Side-chain swaps in a minibinder against a Sesamum Gag-pol polyprotein

The target was a sequence from the Gag-pol polyprotein of Sesamum: MAEPISVAIPITPKVDFTDLPKKFSGQFFKRWQQRMKIWLTMKGLLTVIQVIRPEPTDTNPRTAEIEQWTEKDQIGRGAILSALSGTLFDVYCADSYTAKSLWDELA

The starting design was a minibinder of 81 residues: SIELVESMIKFTRLYIQVIRDKIKKLGAEEKFSKEVDKIEDRLKKLEKLFKNNKSEKSLKKQVAEAKKLEDQLDEILDKLN

Backbone model:
Amino acid sequence: MAEPISVAIPITPKVDFTDLPKKFSGQFFKRWQQRMKIWLTMKGLLTVIQVIRPEPTDTNPRTAEIEQWTEKDQIGRGAILSALSGTLFDVYCADSYTAKSLWDELA
Amino acid sequence: SIELVESMIKFTRLYIQVIRDKIKKLGAEEKFSKEVDKIEDRLKKLEKLFKNNKSEKSLKKQVAEAKKLEDQLDEILDKLN
């Protein structure tokens, strides 16, 4: 049974979601949490749940860092949302959540 | 598919490493290390099978085996938490 839920944005993703962990359905949260971390690690995306958006300074705009962060954040957020079911997806699909804020709120 | 099994094998190997790290942090080697060693041995056999046989029928069995290993790691993780 492979039912990957497409991310809400129709894109050609750099990351394939067909191997996402089973959706979290309210049971065994710690298992799901660990499996999701492993999946993010495998895809080079673990930092999206660890690090906030870089803050520029007057002397360092950090444009490349912010752009890279933003791309990974969008992919990671999409992956986490795609691994949620039911009302959790509805609660957290708002654009105001980053991957990290979504993850921290679930925890 | 070939890509799915490859991904599941990589996932399972990372999961074993996570479990071994947790076992070491908790000092629980005597209780859990032999069970994890058996799971890793089965993964090594699965890795060899994947290298040698990529027929659709074999790949379906390989997916089933990988799922069994992941379920066993889940159970160990529950005991460590």
């Amino acid at each position: 049974m492979a039912e990957p839920i497409s991310v809400a944005i129709p894109i050609t993703p750099k990351v394939d979601f067909t191997d996402l962990p089973k959706k979290f359905s309210g049971q065994f949260f710690k298992r799901w949490q660990q499996r999701m971390k492993i999946w993010l690690t495998m895809k080079g995306l673990l930092t999206v749940i660890q690090v906030i958006r870089p803050e520029p300074t007057d002397t360092n705009p950090r444009t490349a860092e912010i752009e890279q962060w933003t791309e990974k954040d969008q992919i990671g957020r999409g992956a986490i949302l795609s691994a949620l079911s039911g009302t959790l997806f509805d609660v957290y699909c708002a654009d105001s959540y980053t991957a990290k804020s979504l993850w921290d709120e679930l925890a | 598919s070939i890509e799915l099994v490859e991904s599941m094998i990589k996932f399972t190997r990372l999961y074993i490493q996570v479990i071994r790290d947790k076992i070491k942090k908790l000092g629980a080697e005597e209780k859990f290390s032999k069970e994890v060693d058996k799971i890793e041995d089965r993964l090594k056999k699965l890795e060899k099978l994947f290298k040698n046989n990529k027929s659709e029928k074999s790949l379906k069995k390989q997916v089933a085996e990988a799922k069994k290993l992941e379920d066993q790691l889940d159970e160990i993780l529950d005991k460590l938490n």

All structures and changes in binding described here were predicted by computer, not measured.

The first round made the swap E70D in the binder's third helix and was predicted to be very harmful. Glu70 had formed a salt bridge with the target's Arg35, whereas the variant had no reliable placement on the target. Aspartate keeps the charge on a shorter side chain, so charge alone was apparently not enough here.

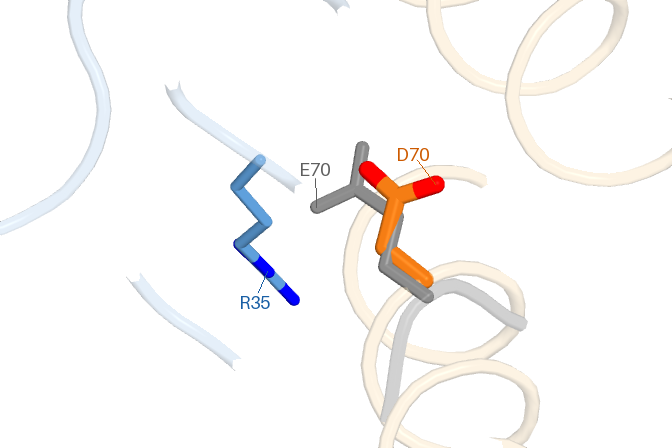
E70D beside target Arg35, with the old side chain in gray, the new one in orange and the target in blue. Only one of the repeated predictions is pictured each time, with dashes for its possible hydrogen bonds; a bond that most other predictions lack is treated as absent in the text.

F11H+D74E+N81L had a strongly negative predicted effect. In the binder, Phe11 had lain against target Arg35, Ile38, Trp39 and Met42, Asp74 had touched target Arg31 and paired with Arg35, and Asn81 had met target Lys30. No dependable complex emerged. A polar histidine may have suited the largely hydrophobic patch poorly, but its effect was not isolated.

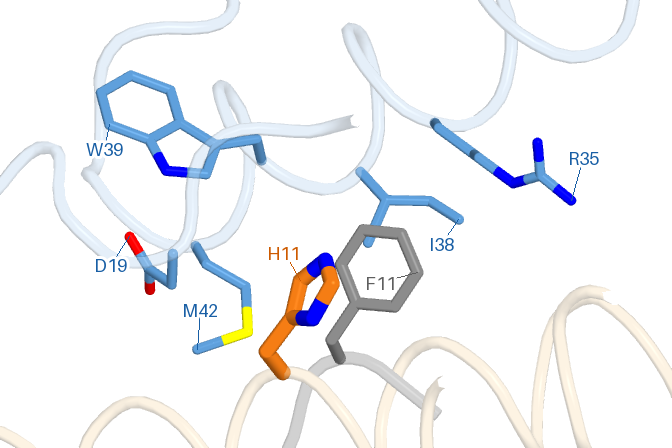
F11H with target Asp19, Arg35, Ile38, Trp39 and Met42.

M8Q+K48A+E70Q was expected to give a much stronger binder, and it replaced the starting design as the baseline. Gln70 exchanged the salt bridge to target Arg35 for a backbone hydrogen bond to the same residue. Gln8 grazed target Asp19, where methionine had made no lasting contact, and position 48 stayed out of the interface. These modest changes did not readily explain so large a gain, and no single swap could be credited.

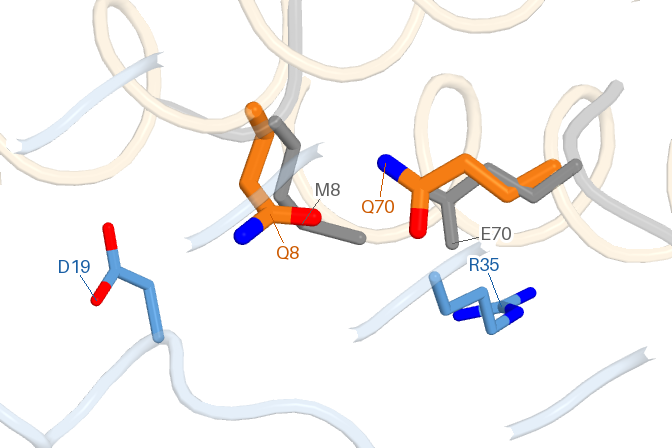
E70Q and M8Q with target Asp19 and Arg35.

The next round, D71S+L77M+D78K, was predicted to be very harmful. The binder's Asp71 and Asp78 had formed salt bridges with target Arg35 and Arg31, respectively, while Leu77 had rested on target Gln34. The variant could not be placed with confidence, plausibly because it removed acids and brought a positive charge toward the arginines.

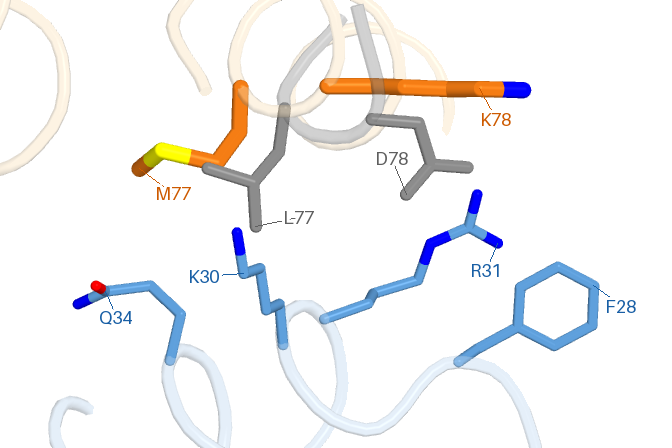
L77M and D78K with target Phe28, Lys30, Arg31 and Gln34.

D74A alone was expected to make a far weaker binder. Asp74 had lain against target Arg31 while pairing with Arg35, and with alanine no convincing binding arrangement remained. This suggested that a carboxylate near both arginines helped to anchor the third helix.

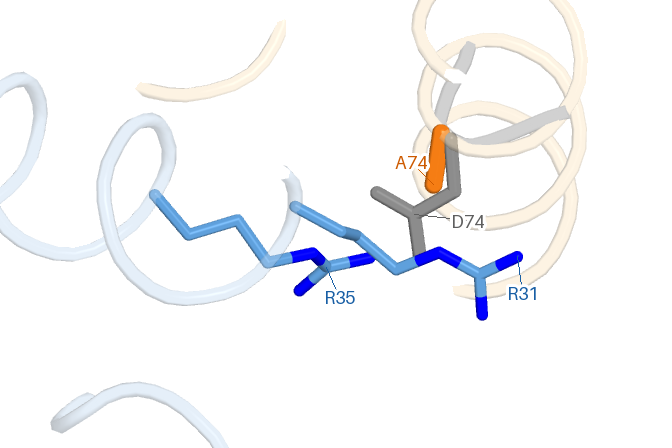
D74A, overlaid on the baseline's pose, with target Arg31 and Arg35.

For D78W, the predicted effect was strongly negative. The salt bridge to target Arg31 disappeared, and the tryptophan found no stable contact, so its large ring offered nothing in return for the lost charge.

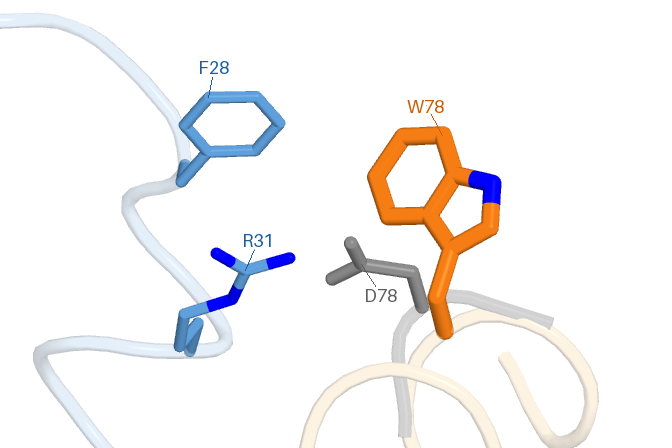
D78W with target Phe28 and Arg31.

L4K+D78L was predicted to be very harmful. Lys4 lost the faint contact that leucine had made with target Asp19, despite its complementary charge, and Leu78 only brushed target Arg31. As with tryptophan, the missing salt bridge was a likely cause, although L4K may have contributed.

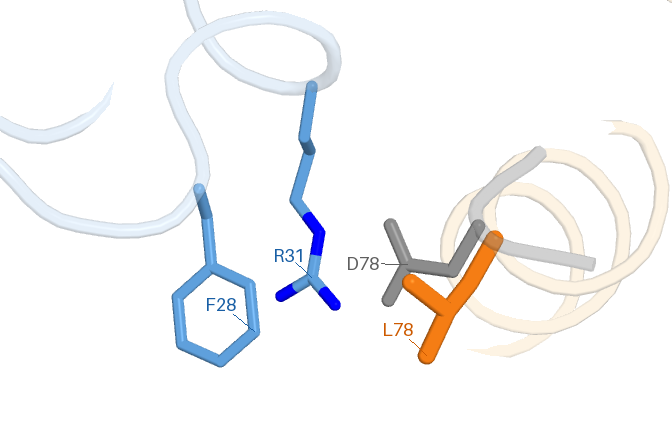
D78L with target Phe28 and Arg31.

With Q8L+L14A+V18A, the design was expected to bind far more weakly. On the binder's first helix, Leu14 had covered target Ile38 and Met42, Val18 had met target Gln34 and Ile38, and Gln8 had only skimmed target Asp19. The variant's position was uncertain, perhaps because the alanines were too small to cover this hydrophobic surface.

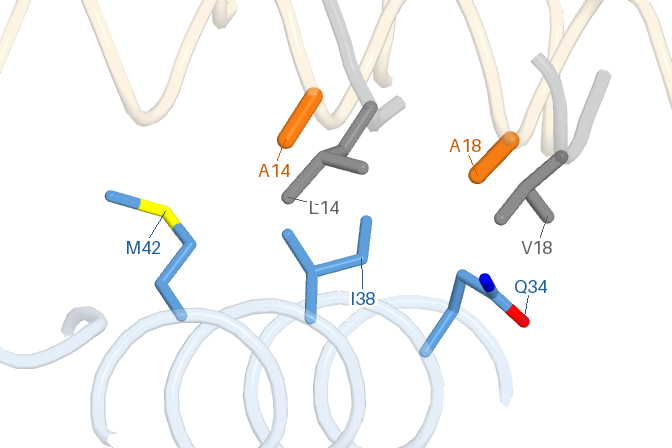
V18A and L14A with target Gln34, Ile38 and Met42.

K10M+F11Q+L77V had a large negative predicted effect. Met10 kept lysine's contact with target Met42. Gln11 hydrogen-bonded to the backbone of target Asp19 and touched Ile38 and Met42, but lacked phenylalanine's contacts with Arg35 and Trp39. Val77 fell short of target Gln34, and the binder's Val18 lost target Ile38. New contacts from binder Tyr15 to target Arg35 and from binder Asp71 to target Lys22, the latter a salt bridge, apparently could not offset the reduced packing.

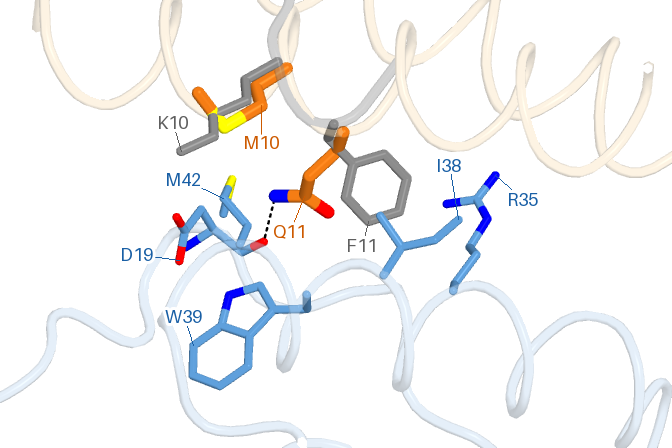
F11Q and K10M with target Asp19, Arg35, Ile38, Trp39 and Met42.

D71E was predicted to be harmless, though it offered no clear gain and was not kept. The longer glutamate made only glancing contact with target Arg35, where aspartate had formed a salt bridge. That particular bridge therefore seemed dispensable, at least while the position stayed acidic.

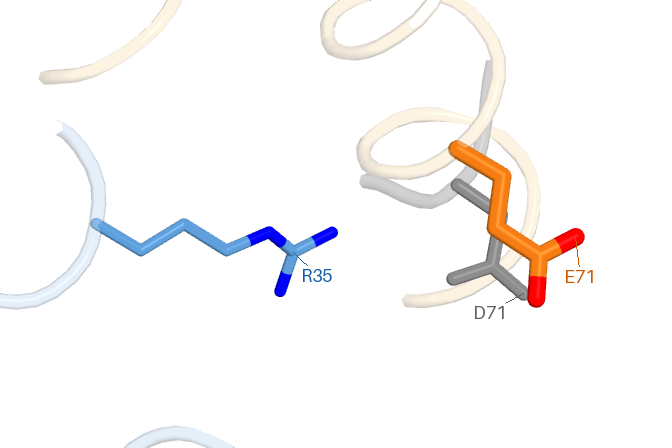
D71E with target Arg35.

D78Y was expected to yield a weaker binder. Tyrosine gave up the salt bridge and scarcely reached target Arg31. However, the binder's Glu75 paired with that arginine instead, and its Tyr15 settled against target Arg35. This compensation may explain why the penalty was smaller than with tryptophan.

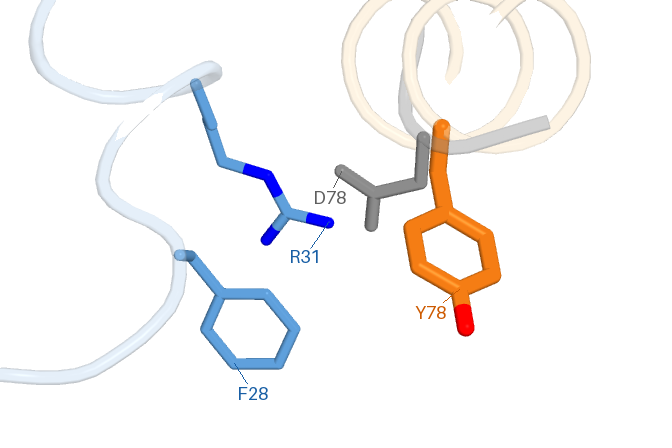
D78Y with target Phe28 and Arg31.

The predicted effect of L14Q+V18A+L77A was strongly negative. The original side chains had together covered target Gln34, Ile38 and Met42, and their smaller or more polar replacements gave no credible complex. This again pointed to a need for nonpolar bulk, without showing which position mattered most.

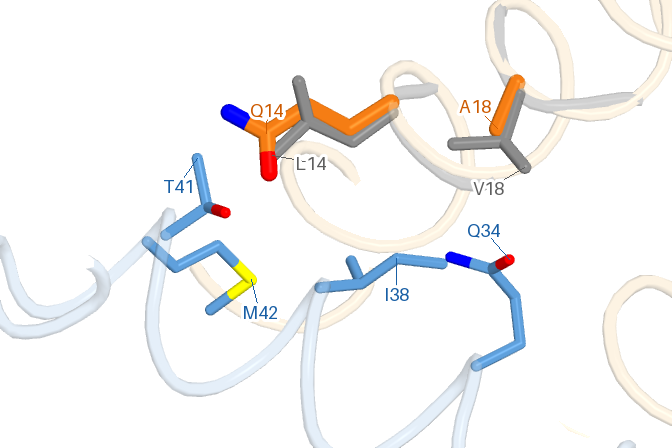
L14Q and V18A, overlaid on the baseline's pose, with target Gln34, Ile38, Thr41 and Met42.

N81Y had an essentially neutral predicted effect and was not carried forward. Tyrosine leaned on target Lys30 just as asparagine had, suggesting that the binder's terminal residue gained little from a ring.

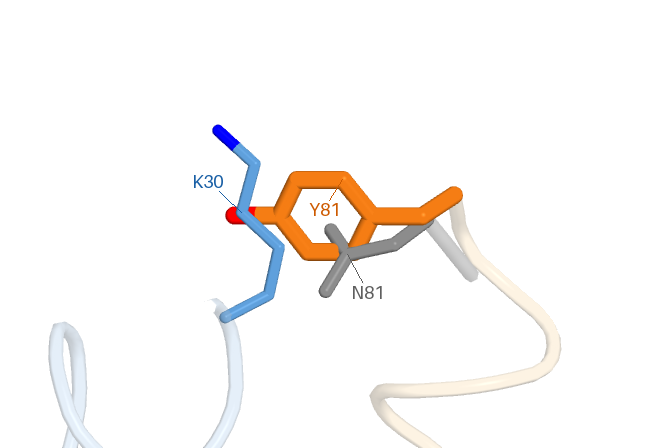
N81Y with target Lys30.

F11W+Y15F+D71N was predicted to be very harmful. In the baseline, Phe11 had fitted against target Arg35, Ile38 and Trp39, Tyr15 had touched target Ile38, and Asp71 had paired with target Arg35. The variant had no trustworthy placement. Crowding by tryptophan, loss of the tyrosine hydroxyl and loss of charge were all possible causes.

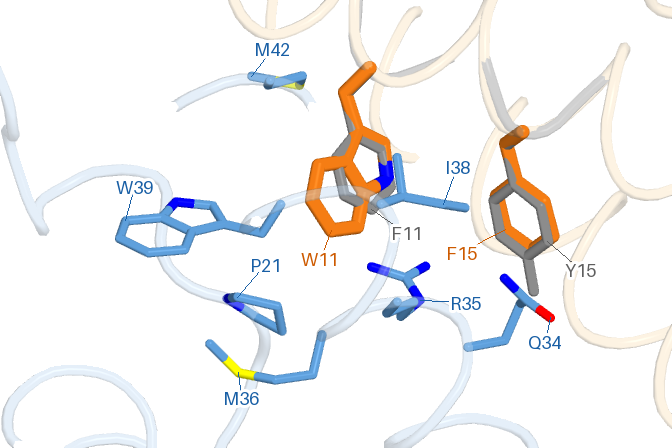
F11W and Y15F, overlaid on the baseline's pose, with target Pro21, Gln34, Arg35, Met36, Ile38, Trp39 and Met42.

From L14K+D71L+D78S, a much weaker binder was expected. The swaps put a charge where Leu14 had met target Ile38 and Met42, and removed acids that had paired with target Arg35 and Arg31. Either mismatch might explain why no well-defined complex was obtained.

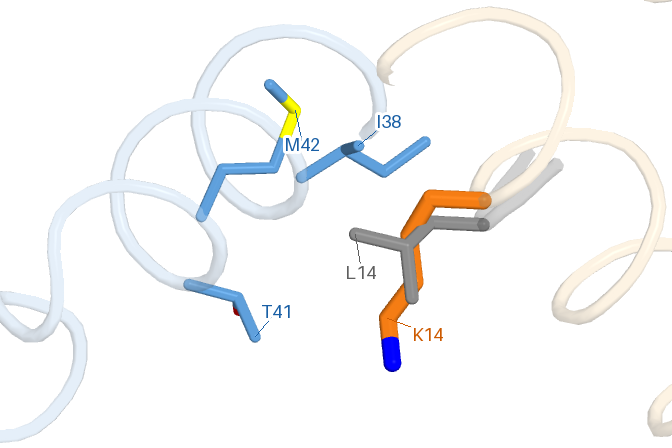
L14K with target Ile38, Thr41 and Met42.

K38R+L77F was predicted to be helpful, and both swaps entered the baseline. Leu77 had reached only target Gln34, whereas Phe77 also lay against Lys30 and Arg31, whose long aliphatic segments can support an aromatic ring. Binder position 38, in the second helix, made no lasting contact before or after. Phe77 was thus the likelier source of the gain, although it was not tested alone.

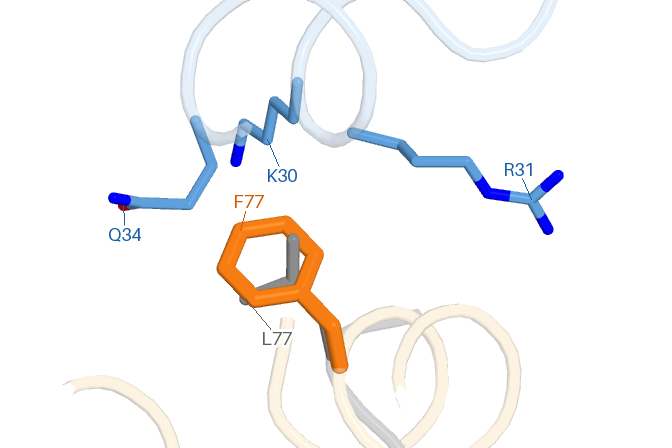
L77F with target Lys30, Arg31 and Gln34.

E75P had a positive predicted effect and was added to the baseline. Neither glutamate nor proline held a steady contact with the target, so the contacts did not explain the result. Proline usually strains a helix, which made this gain in the third helix a poor basis for a general rule.

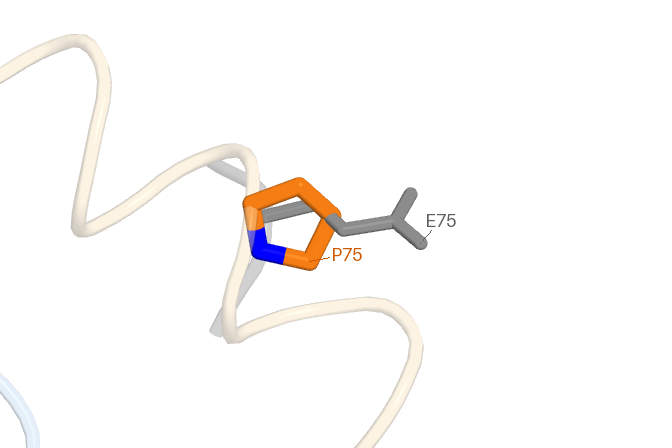
E75P, with no target residue near enough to be drawn.

Y15E+F77S was expected to produce a far weaker binder. Tyr15 had rested on target Arg35 and Ile38, and Phe77 on target Lys30, Arg31 and Gln34. Without these rings the binder could not be reliably positioned, suggesting that an added acid near the arginines was no substitute for their packing.

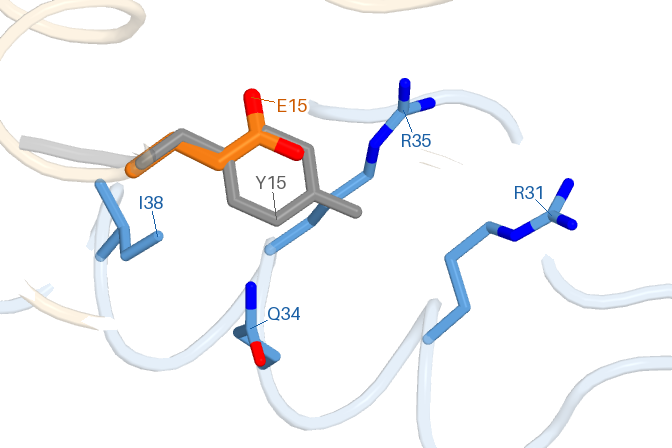
Y15E with target Arg31, Gln34, Arg35 and Ile38.

Y15I+F77I+N81Y was predicted to be very harmful. Ile15 kept target Ile38 but lost Arg35, and Ile77 kept target Arg31 and Gln34 but lost Lys30. Tyr81 lay on target Gln34, whereas asparagine had grazed Lys30, and the binder's Val18 lost its own contact with Gln34. Since N81Y had been neutral on an earlier baseline, the isoleucines were the likelier cause, perhaps because they lacked the reach of the rings.

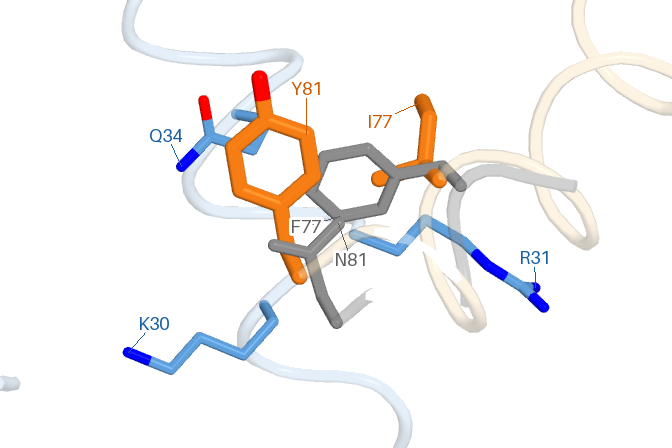
F77I and N81Y with target Lys30, Arg31 and Gln34.

The best design overall carried M8Q+K38R+K48A+E70Q+E75P+L77F. It had a confidently modelled interface and was expected to be a much stronger binder than the starting design. Its sequence was: SIELVESQIKFTRLYIQVIRDKIKKLGAEEKFSKEVDRIEDRLKKLEALFKNNKSEKSLKKQVAEAKKLQDQLDPIFDKLN

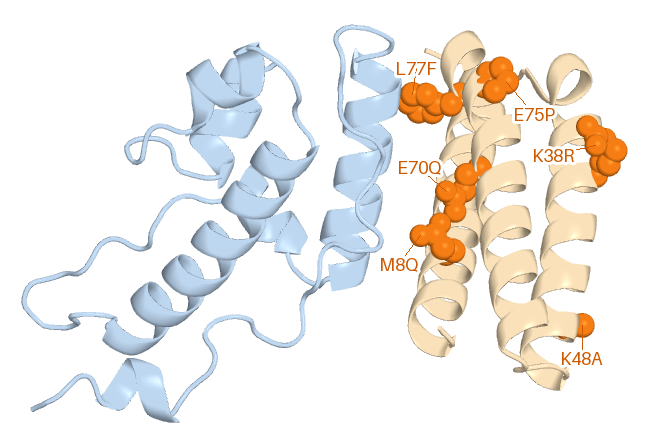
The whole final complex, with the target in pale blue, the binder in pale orange and the side chains that differ from the start as orange spheres.

Taken together, the predictions favored a first helix that covered the target's Ile38, Trp39 and Met42 with nonpolar and aromatic side chains. The binder's Phe11, Leu14, Tyr15 and Val18 formed this face, flanked by Lys10 on target Met42 and by Leu4 and the hydrogen-bonding Ser7 on target Asp19. Smaller, polar or charged replacements on that face fared badly, as did tryptophan at position 11, although all were tried alongside other swaps.

On the binder's third helix, the predictions favored aspartate at positions 74 and 78, facing target Arg31 and Arg35, and single swaps supported both. The best design also had phenylalanine at 77 against target Lys30, Arg31 and Gln34, glutamine at 70, and an unexplained but favorable proline at 75. Position 71 accepted either acid, with aspartate finally bridging to target Lys22 and Arg35, and position 81 tolerated tyrosine as a lone swap. The changes to avoid, by these predictions, were placing aspartate at 70, removing the acids at 74 or 78, and thinning the packing around the target's Gln34 and Ile38.